A lone aspartate sits among the hydrophobic and uncharged polar side chains of a site on the FixB protein, the target of this nanobody design. Every structure and binding outcome described here is a computed prediction, and none comes from an assay.

Target sequence: MAGSGHCRDPHRNPGASEQQRDLDKARLVVSVGRGIGSKENISLAEALCQTIGAELACSRPVAENEKWMEHERYVGISNLMLKPELYLAVGISGQIQHMVGANGAQTIFAINKDKNAPIFQYADFGIVGDALKILPALTAALAR

Starting binder: EVQLVESGGGLVQAGGSLRLSCVASGITIENNFMAWYRQPPGNERDWVATISGEDTAYADSVKGRFTVSRDNAKNTLYLQMNSLEPEDTATYYCWDRKAKIWGQGTLVTVSS

Predicted complex (target, then binder):
């Protein structure tokens, strides 16, 4: 008799978290890698997300190694494979394991301080520069 | 006109091998991010393998059995499929990130 011994599955009811569903359907995604520099600096990406109506994602190292963001938000071969209209990759090196998760984006825009970062091989547009200066400037420029 | 044309599909016995080709025209594919996807009958298109520059990545279900490669001189992407199983039955599609185009697909059927 199937009784009270059935363990509660946190994903049983509708099967996914609210955050995961938001990312799966997002038109605009801002995604941060270790190049954002610190957990505190993620607030700059959050501000941009709020300004343009984007959802926030990250690289696997941000979620698993640094633990700056939740595991459910990382993009790549072993987790999220997204299809947004815009994927803005901030401080992400562009390893193939990550890019498999972003390949479905219509437009990939990369911000990275390293002009030789592999991400620039994939991106449709790119800025070589300091994300800590570029993100606030983008947020201010895109604010109405 | 930009095209990707897949070929090499067919009927093969379980345990067998096939090599798929994806010939590009109208674009140069050297170093491009390119991928193979597959669509099993009645299902969604699933990612199979990716090549970008010299780097490769594979779905867990095909790792160790499939190899993606590229011949820049022939402007052709390959998928070598070994140790085929009935669950590998699908239409296989080639994708190029730069041009953002799909091929028309090639059917692979693996009989048990």
């Amino acid at each position: 008799m199937a009784g009270s011994g059935h363990c509660r599955d946190p994903h049983r009811n509708p099967g996914a978290s609210e955050q995961q569903r938001d990312l799966d359907k997002a038109r605009l995604v801002v995604s941060v890698g270790r190049g954002i520099g610190s957990k505190e600096n993620i607030s700059l990406a959050e501000a941009l997300c709020q300004t343009i109506g984007a959802e926030l994602a990250c690289s696997r190292p941000v979620a698993e190694n640094e633990k700056w963001m939740e595991h459910e938000r990382y993009v790549g071969i072993s987790n999220l494979m997204l299809k947004p209209e815009l994927y803005l990759a901030v401080g992400i090196s562009g390893q193939i394991q990550h890019m498999v998760g972003a390949n479905g984006a219509q437009t990939i825009f990369a911000i990275n301080k390293d002009k030789n970062a592999p991400i620039f091989q994939y991106a449709d547009f790119g800025i070589v520069g300091d994300a800590l200066k570029i993100l606030p400037a983008l947020t201010a420029a895109l604010a109405r | 006109e930009v095209q990707l044309v897949e070929s090499g599909g067919g009927l093969v016995q379980a345990g067998g091998s096939l090599r798929l080709s994806c010939v590009a025209s109208g674009i140069t594919i050297e170093n491009n991010f390119m991928a193979w996807y597959r669509q099993p009958p009645g299902n969604e298109r699933d990612w199979v393998a990716t090549i970008s520059g010299e780097d490769t990545a594979y779905a867990d279900s095909v790792k160790g059995r499939f190899t993606v490669s590229r011949d820049n001189a022939k402007n052709t992407l390959y998928l070598q499929m070994n140790s085929l199983e009935p669950e590998d039955t699908a239409t296989y599609y080639c994708w190029d990130r730069k041009a953002k185009i799909w091929g028309q697909g090639t059917l692979v059927t693996v009989s048990s």

At the start, the binder's CDR3 residues R97 and K100 form salt bridges with that aspartate, D124, while its Y37 and W95 hydrogen-bond to target N103. Binder F33 lies against target M99, N103 and Y122, CDR2 covers target I96, and framework W47 meets target I77, M81 and V100. Each round modifies the best design so far, the incumbent.

## Round 1

Does the I51W+R97Y+K100S variant lose affinity for the target?

Yes, predicted affinity falls sharply, and the starting design stays. No reliable pose emerges. Tyrosine and serine cannot replace the CDR3 charges that pair with target D124, a plausible cause, although the bulkier CDR2 residue 51 may contribute.

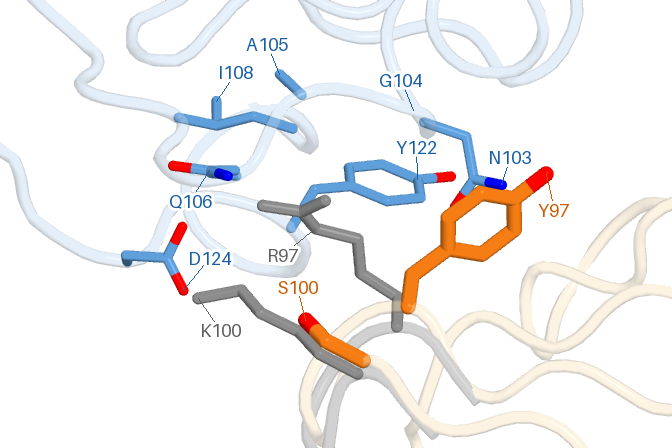
R97Y+K100S is laid onto the earlier pose near target N103, Q106 and D124, with old side chains gray, new ones orange and target residues blue. These views use one predicted model apiece and draw its polar contacts as dashes; the text follows the consensus of the predictions, so the two can differ.

## Round 2

What happens to binding when the binder carries F33Y+T50L+D55Q?

Predicted binding deteriorates greatly, so the incumbent stands. In CDR1, Y33 keeps target Y122 but loses M99 and N103. In CDR2, L50 still meets target I96 and V100, and Q55 still meets I96. Added bulk or the lost negative charge could be responsible.

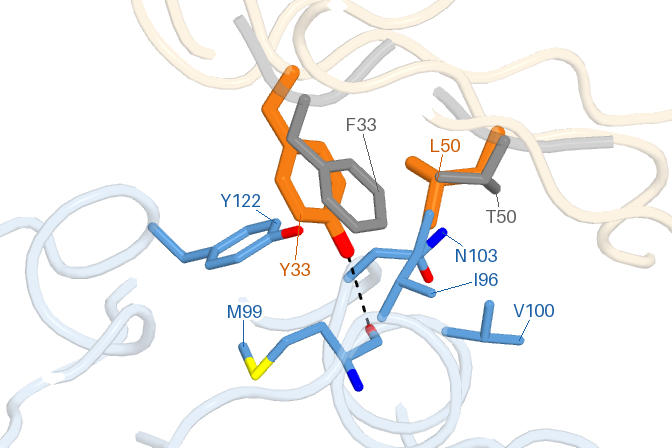
F33Y+T50L is shown with target I96, M99, V100, N103 and Y122.

## Round 3

Does W95Y+R97M weaken or strengthen binding?

It greatly weakens predicted binding and is discarded. The variant cannot be placed with confidence. In the incumbent, W95 hydrogen-bonds to target N103, and R97 to the backbone of N103 and A105. Methionine lacks arginine's donors and charge, but either substitution could be costly.

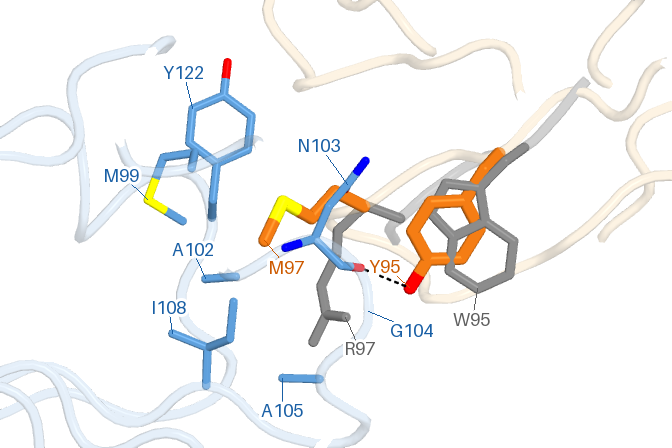
W95Y+R97M is shown with target N103, A105 and I108.

## Round 4

Is binding enhanced by the I51L+D55M+R97L variant?

No, computed binding is much diminished, and the starting design remains. Again there is no dependable pose. Leucine might preserve R97's nonpolar contact with target I108, but cannot pair with D124. That suggests the arginine's polar tip matters, though the CDR2 substitutions cloud the comparison.

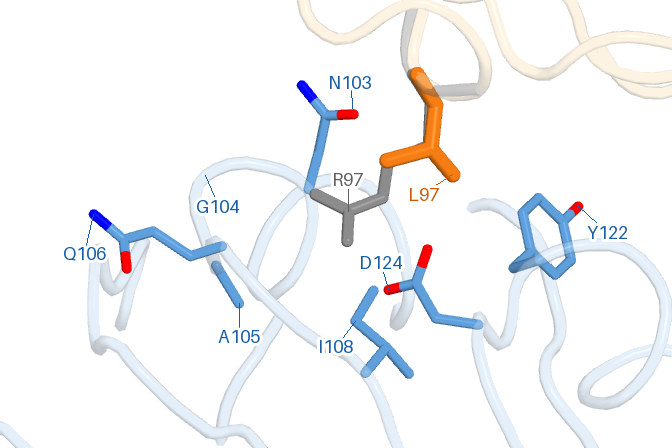
R97L is laid onto the earlier pose beside target N103, A105, I108 and D124.

## Round 5

Does N31G+T50S strengthen or weaken the complex?

It strengthens the modelled complex and becomes the incumbent. CDR1 position 31 has no lasting target contact before or after. Losing a methyl group leaves binder S50 only grazing target I96 and V100, while binder F33 gains contact with V100. The loops may settle differently, but neither substitution can be credited alone.

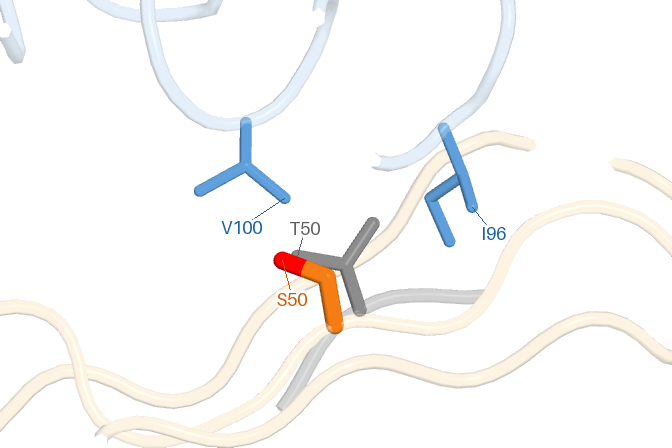
T50S is shown with target I96 and V100.

## Round 6

Does the S50Y+K100R variant lose affinity?

Yes, much of its predicted affinity is lost, and it is dropped. Binder R100 retains lysine's links to target D124 and the Q106 backbone. Binder Y50 presses on target V100, while F33 loses that contact, Y37 its hydrogen bond to target N103, and S52 its contact with target I96. Crowding by tyrosine seems the likelier cause.

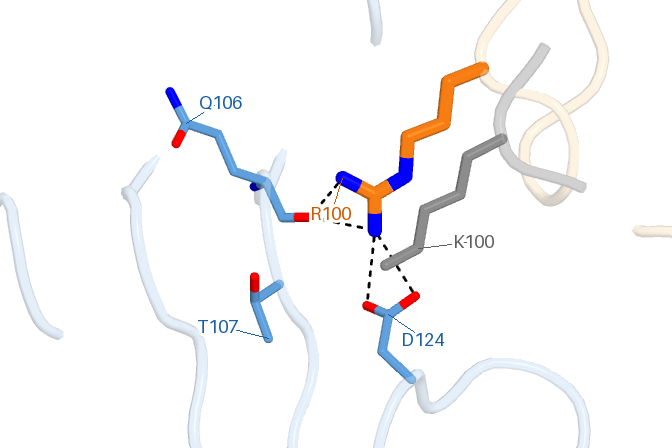
K100R is shown with target Q106, T107 and D124.

## Round 7

What happens to binding when the binder carries F33P?

Binding is predicted to improve, and P33 is carried forward. Phenylalanine touches target I96, M99, V100, N103 and Y122, whereas proline keeps only Y122. Binder Y37 and W95 lose their hydrogen bonds to N103, and S52 loosens from I96. However, binder R97 now nestles against N103 and Y122 and hydrogen-bonds to the Y122 backbone. A smaller residue 33 apparently lets the arginine seat more closely.

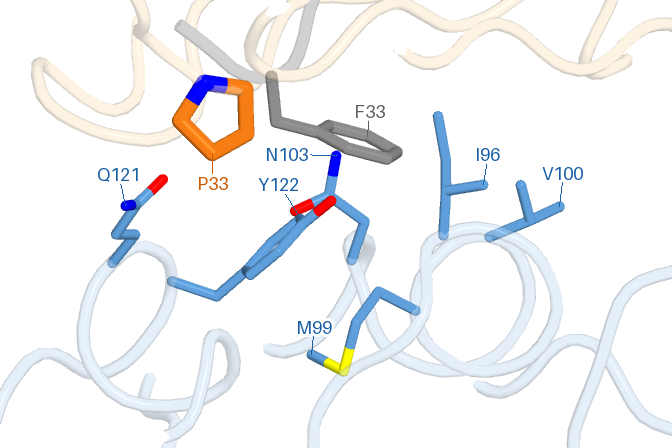
F33P is shown with target M99, V100, N103 and Y122.

## Round 8

Does E30K+S50T+G53R weaken or strengthen binding?

Neither: predicted binding is about steady, and the incumbent stays. Binder position 30 still makes no stable contact, and T50 meets target I96 as serine does. Binder R53 and P33 gain contact with target Q121, so the contacts do not explain why nothing improves.

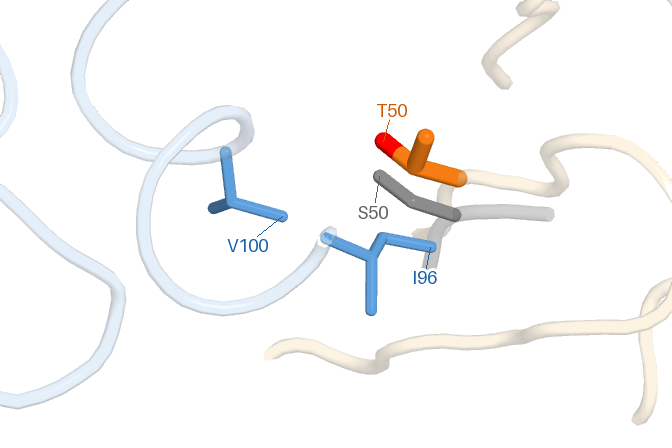
S50T is shown with target I96 and V100.

## Round 9

Is binding enhanced by the G53R+E54D+D55E variant?

Yes, computed binding is enhanced, and this CDR2 becomes part of the incumbent. Unlike glycine, R53 rests on target Q121 and forms a backbone hydrogen bond to it. Binder P33 also meets Q121, and D54 brushes it. E55 stays against target I96 and adds a hydrogen bond to its backbone, plausibly through longer reach. Together these seem to outweigh the loss of binder W47's contact with target M81 and S52's hydrogen bond to target Y122.

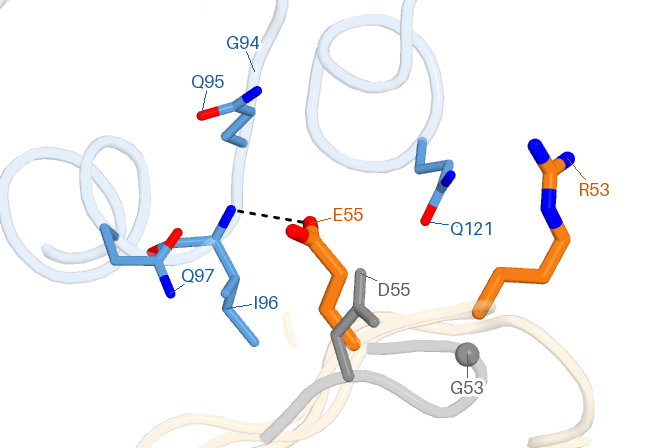
G53R+D55E is shown with target I96 and Q121.

## Round 10

Does A57H strengthen or weaken the complex?

It markedly weakens the modelled complex, so alanine stays. This CDR2 side chain sits against target I96, and histidine reaches target Q97 as well. Despite the added contact, the larger, more polar ring probably fits poorly in a space suited to a methyl group.

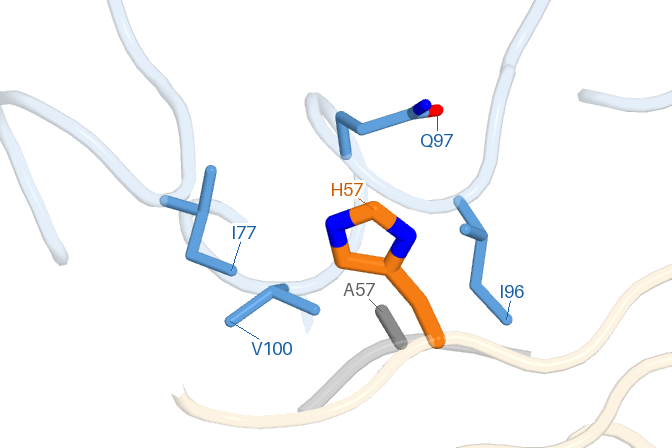
A57H is shown with target I77, I96, Q97 and V100.

## Round 11

Does the S52A+E55R+Y58F variant lose affinity?

Yes, the predicted loss is large, and the incumbent holds. Binder positions 52 and 58 only skim the target before and after. R55 still touches target I96 but loses glutamate's hydrogen bond to its backbone, and binder R53 loses its bond to target Q121, although W47 regains target M81. Replacing an acceptor with a donor at 55 is a likely cause.

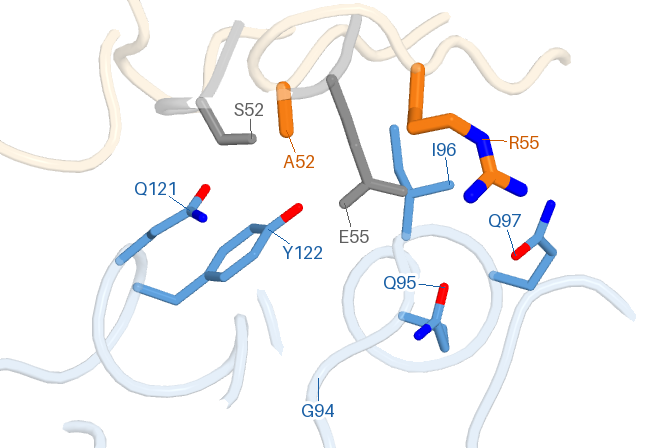
S52A+E55R is shown with target I96, Q121 and Y122.

## Round 12

What happens to binding when the binder carries N32H+P33V+S50T?

Binding is expected to improve, making this the incumbent. Binder H32, like asparagine, has no persistent contact, V33 keeps target Q121 and Y122, and T50 keeps target I96. Binder W47 recovers target M81. Compact branched side chains may fit more snugly, but such similar contacts leave the gain largely unexplained.

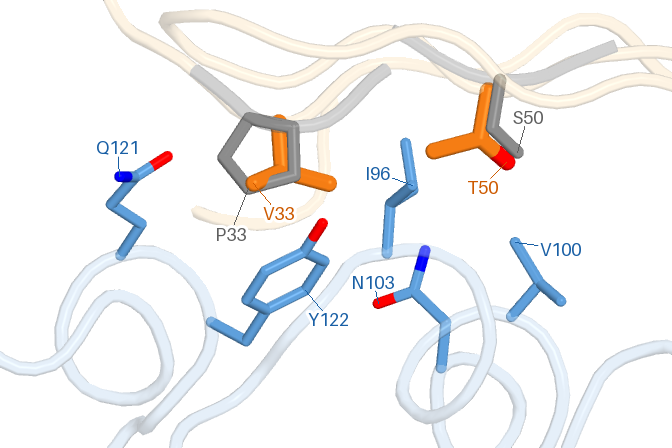
P33V+S50T is shown with target I96, Q121 and Y122.

## Round 13

Does V33F+K100L weaken or strengthen binding?

It severely weakens predicted binding and is set aside. Binder F33 trades target Q121 for M99 and N103, while L100 gives up the D124 salt bridge and Q106 backbone bond. Binder T50 and S52 gain packing, but R53, E55 and R97 lose hydrogen bonds to target Q121, I96 and Y122, respectively. The ring may shift the binder, compounding the lost charge.

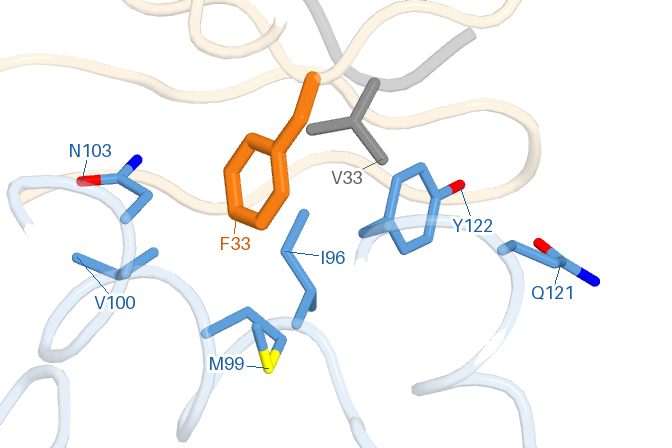
V33F is shown with target M99, N103, Q121 and Y122.

## Round 14

Is binding enhanced by the E55Y+T56L+R97G variant?

No, modelled binding is greatly diminished, and the incumbent remains. The binder adopts another pose, with Y55 against target K39, E40 and I42 and hydrogen-bonded to the W68 backbone. Its L56 and G97 make only glancing contacts. Without R97 and E55, the original site probably offers too little to hold it.

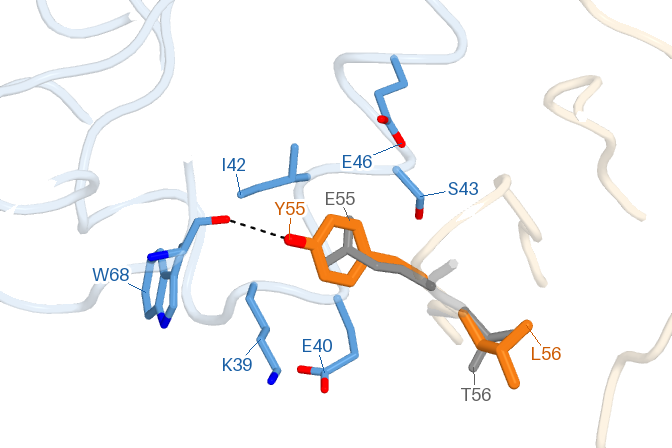
E55Y+T56L is shown near target K39, E40, I42 and W68, with the old binder laid onto the new pose.

## Round 15

Does S52A+A99S strengthen or weaken the complex?

It does neither appreciably in the prediction, and is not kept. Binder A52, like serine, lightly touches target I96, Q121 and Y122, while CDR3 position 99 still has no consistent contact. The hydroxyl at 52 appears dispensable here.

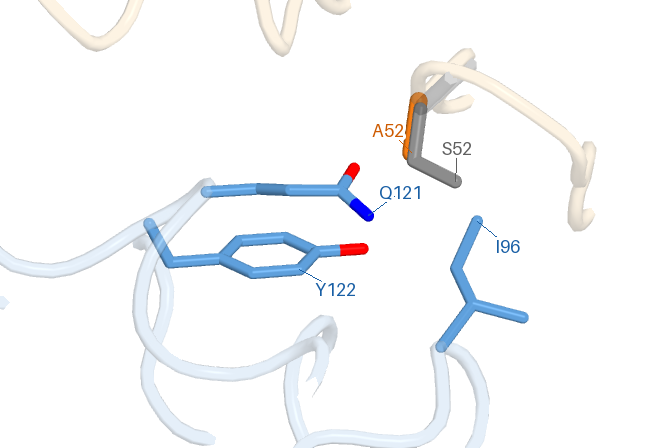
S52A is shown with target I96, Q121 and Y122.

## What the target wants

The best design comes from round 12 and carries N31G+N32H+F33V+G53R+E54D+D55E, with position 50 back at threonine. It is predicted to bind far better than the start, through a confidently modelled interface.

Final binder: EVQLVESGGGLVQAGGSLRLSCVASGITIEGHVMAWYRQPPGNERDWVATISRDETAYADSVKGRFTVSRDNAKNTLYLQMNSLEPEDTATYYCWDRKAKIWGQGTLVTVSS

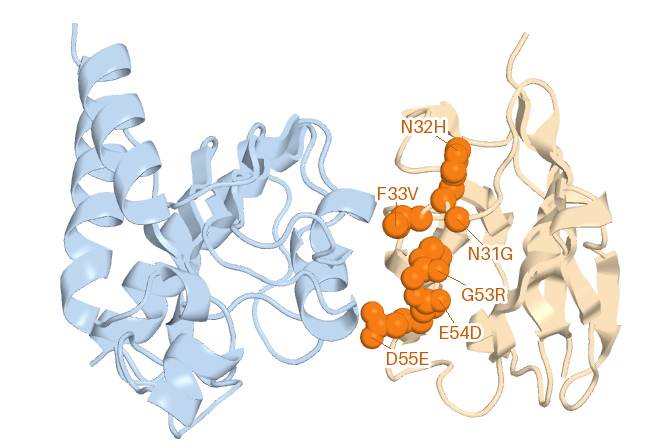
The final complex shows the target in pale blue, the binder in pale orange and side chains that differ from the start as orange spheres.

The predictions favor positive charge at binder positions 97 and 100, facing target D124 and donating hydrogen bonds to the target backbone. Every variant lacking R97 loses or changes its pose, though each carries other substitutions too. Binder W47 supplies a broad aromatic surface for target I77, M81 and V100, and W95 supplies one for target N103. In CDR2, the favored combination places R53 against target Q121 and an acceptor, E55, at the target I96 backbone.

Elsewhere the predictions prefer compact binder side chains: valine or proline at 33 against target Q121 and Y122, and serine or threonine at 50 and alanine at 57 against target I96. They argue against histidine at 57 and, less directly, against aromatic rings at 33, bulk at 50, a non-acidic residue at 55 and removal of the CDR3 charges facing target D124.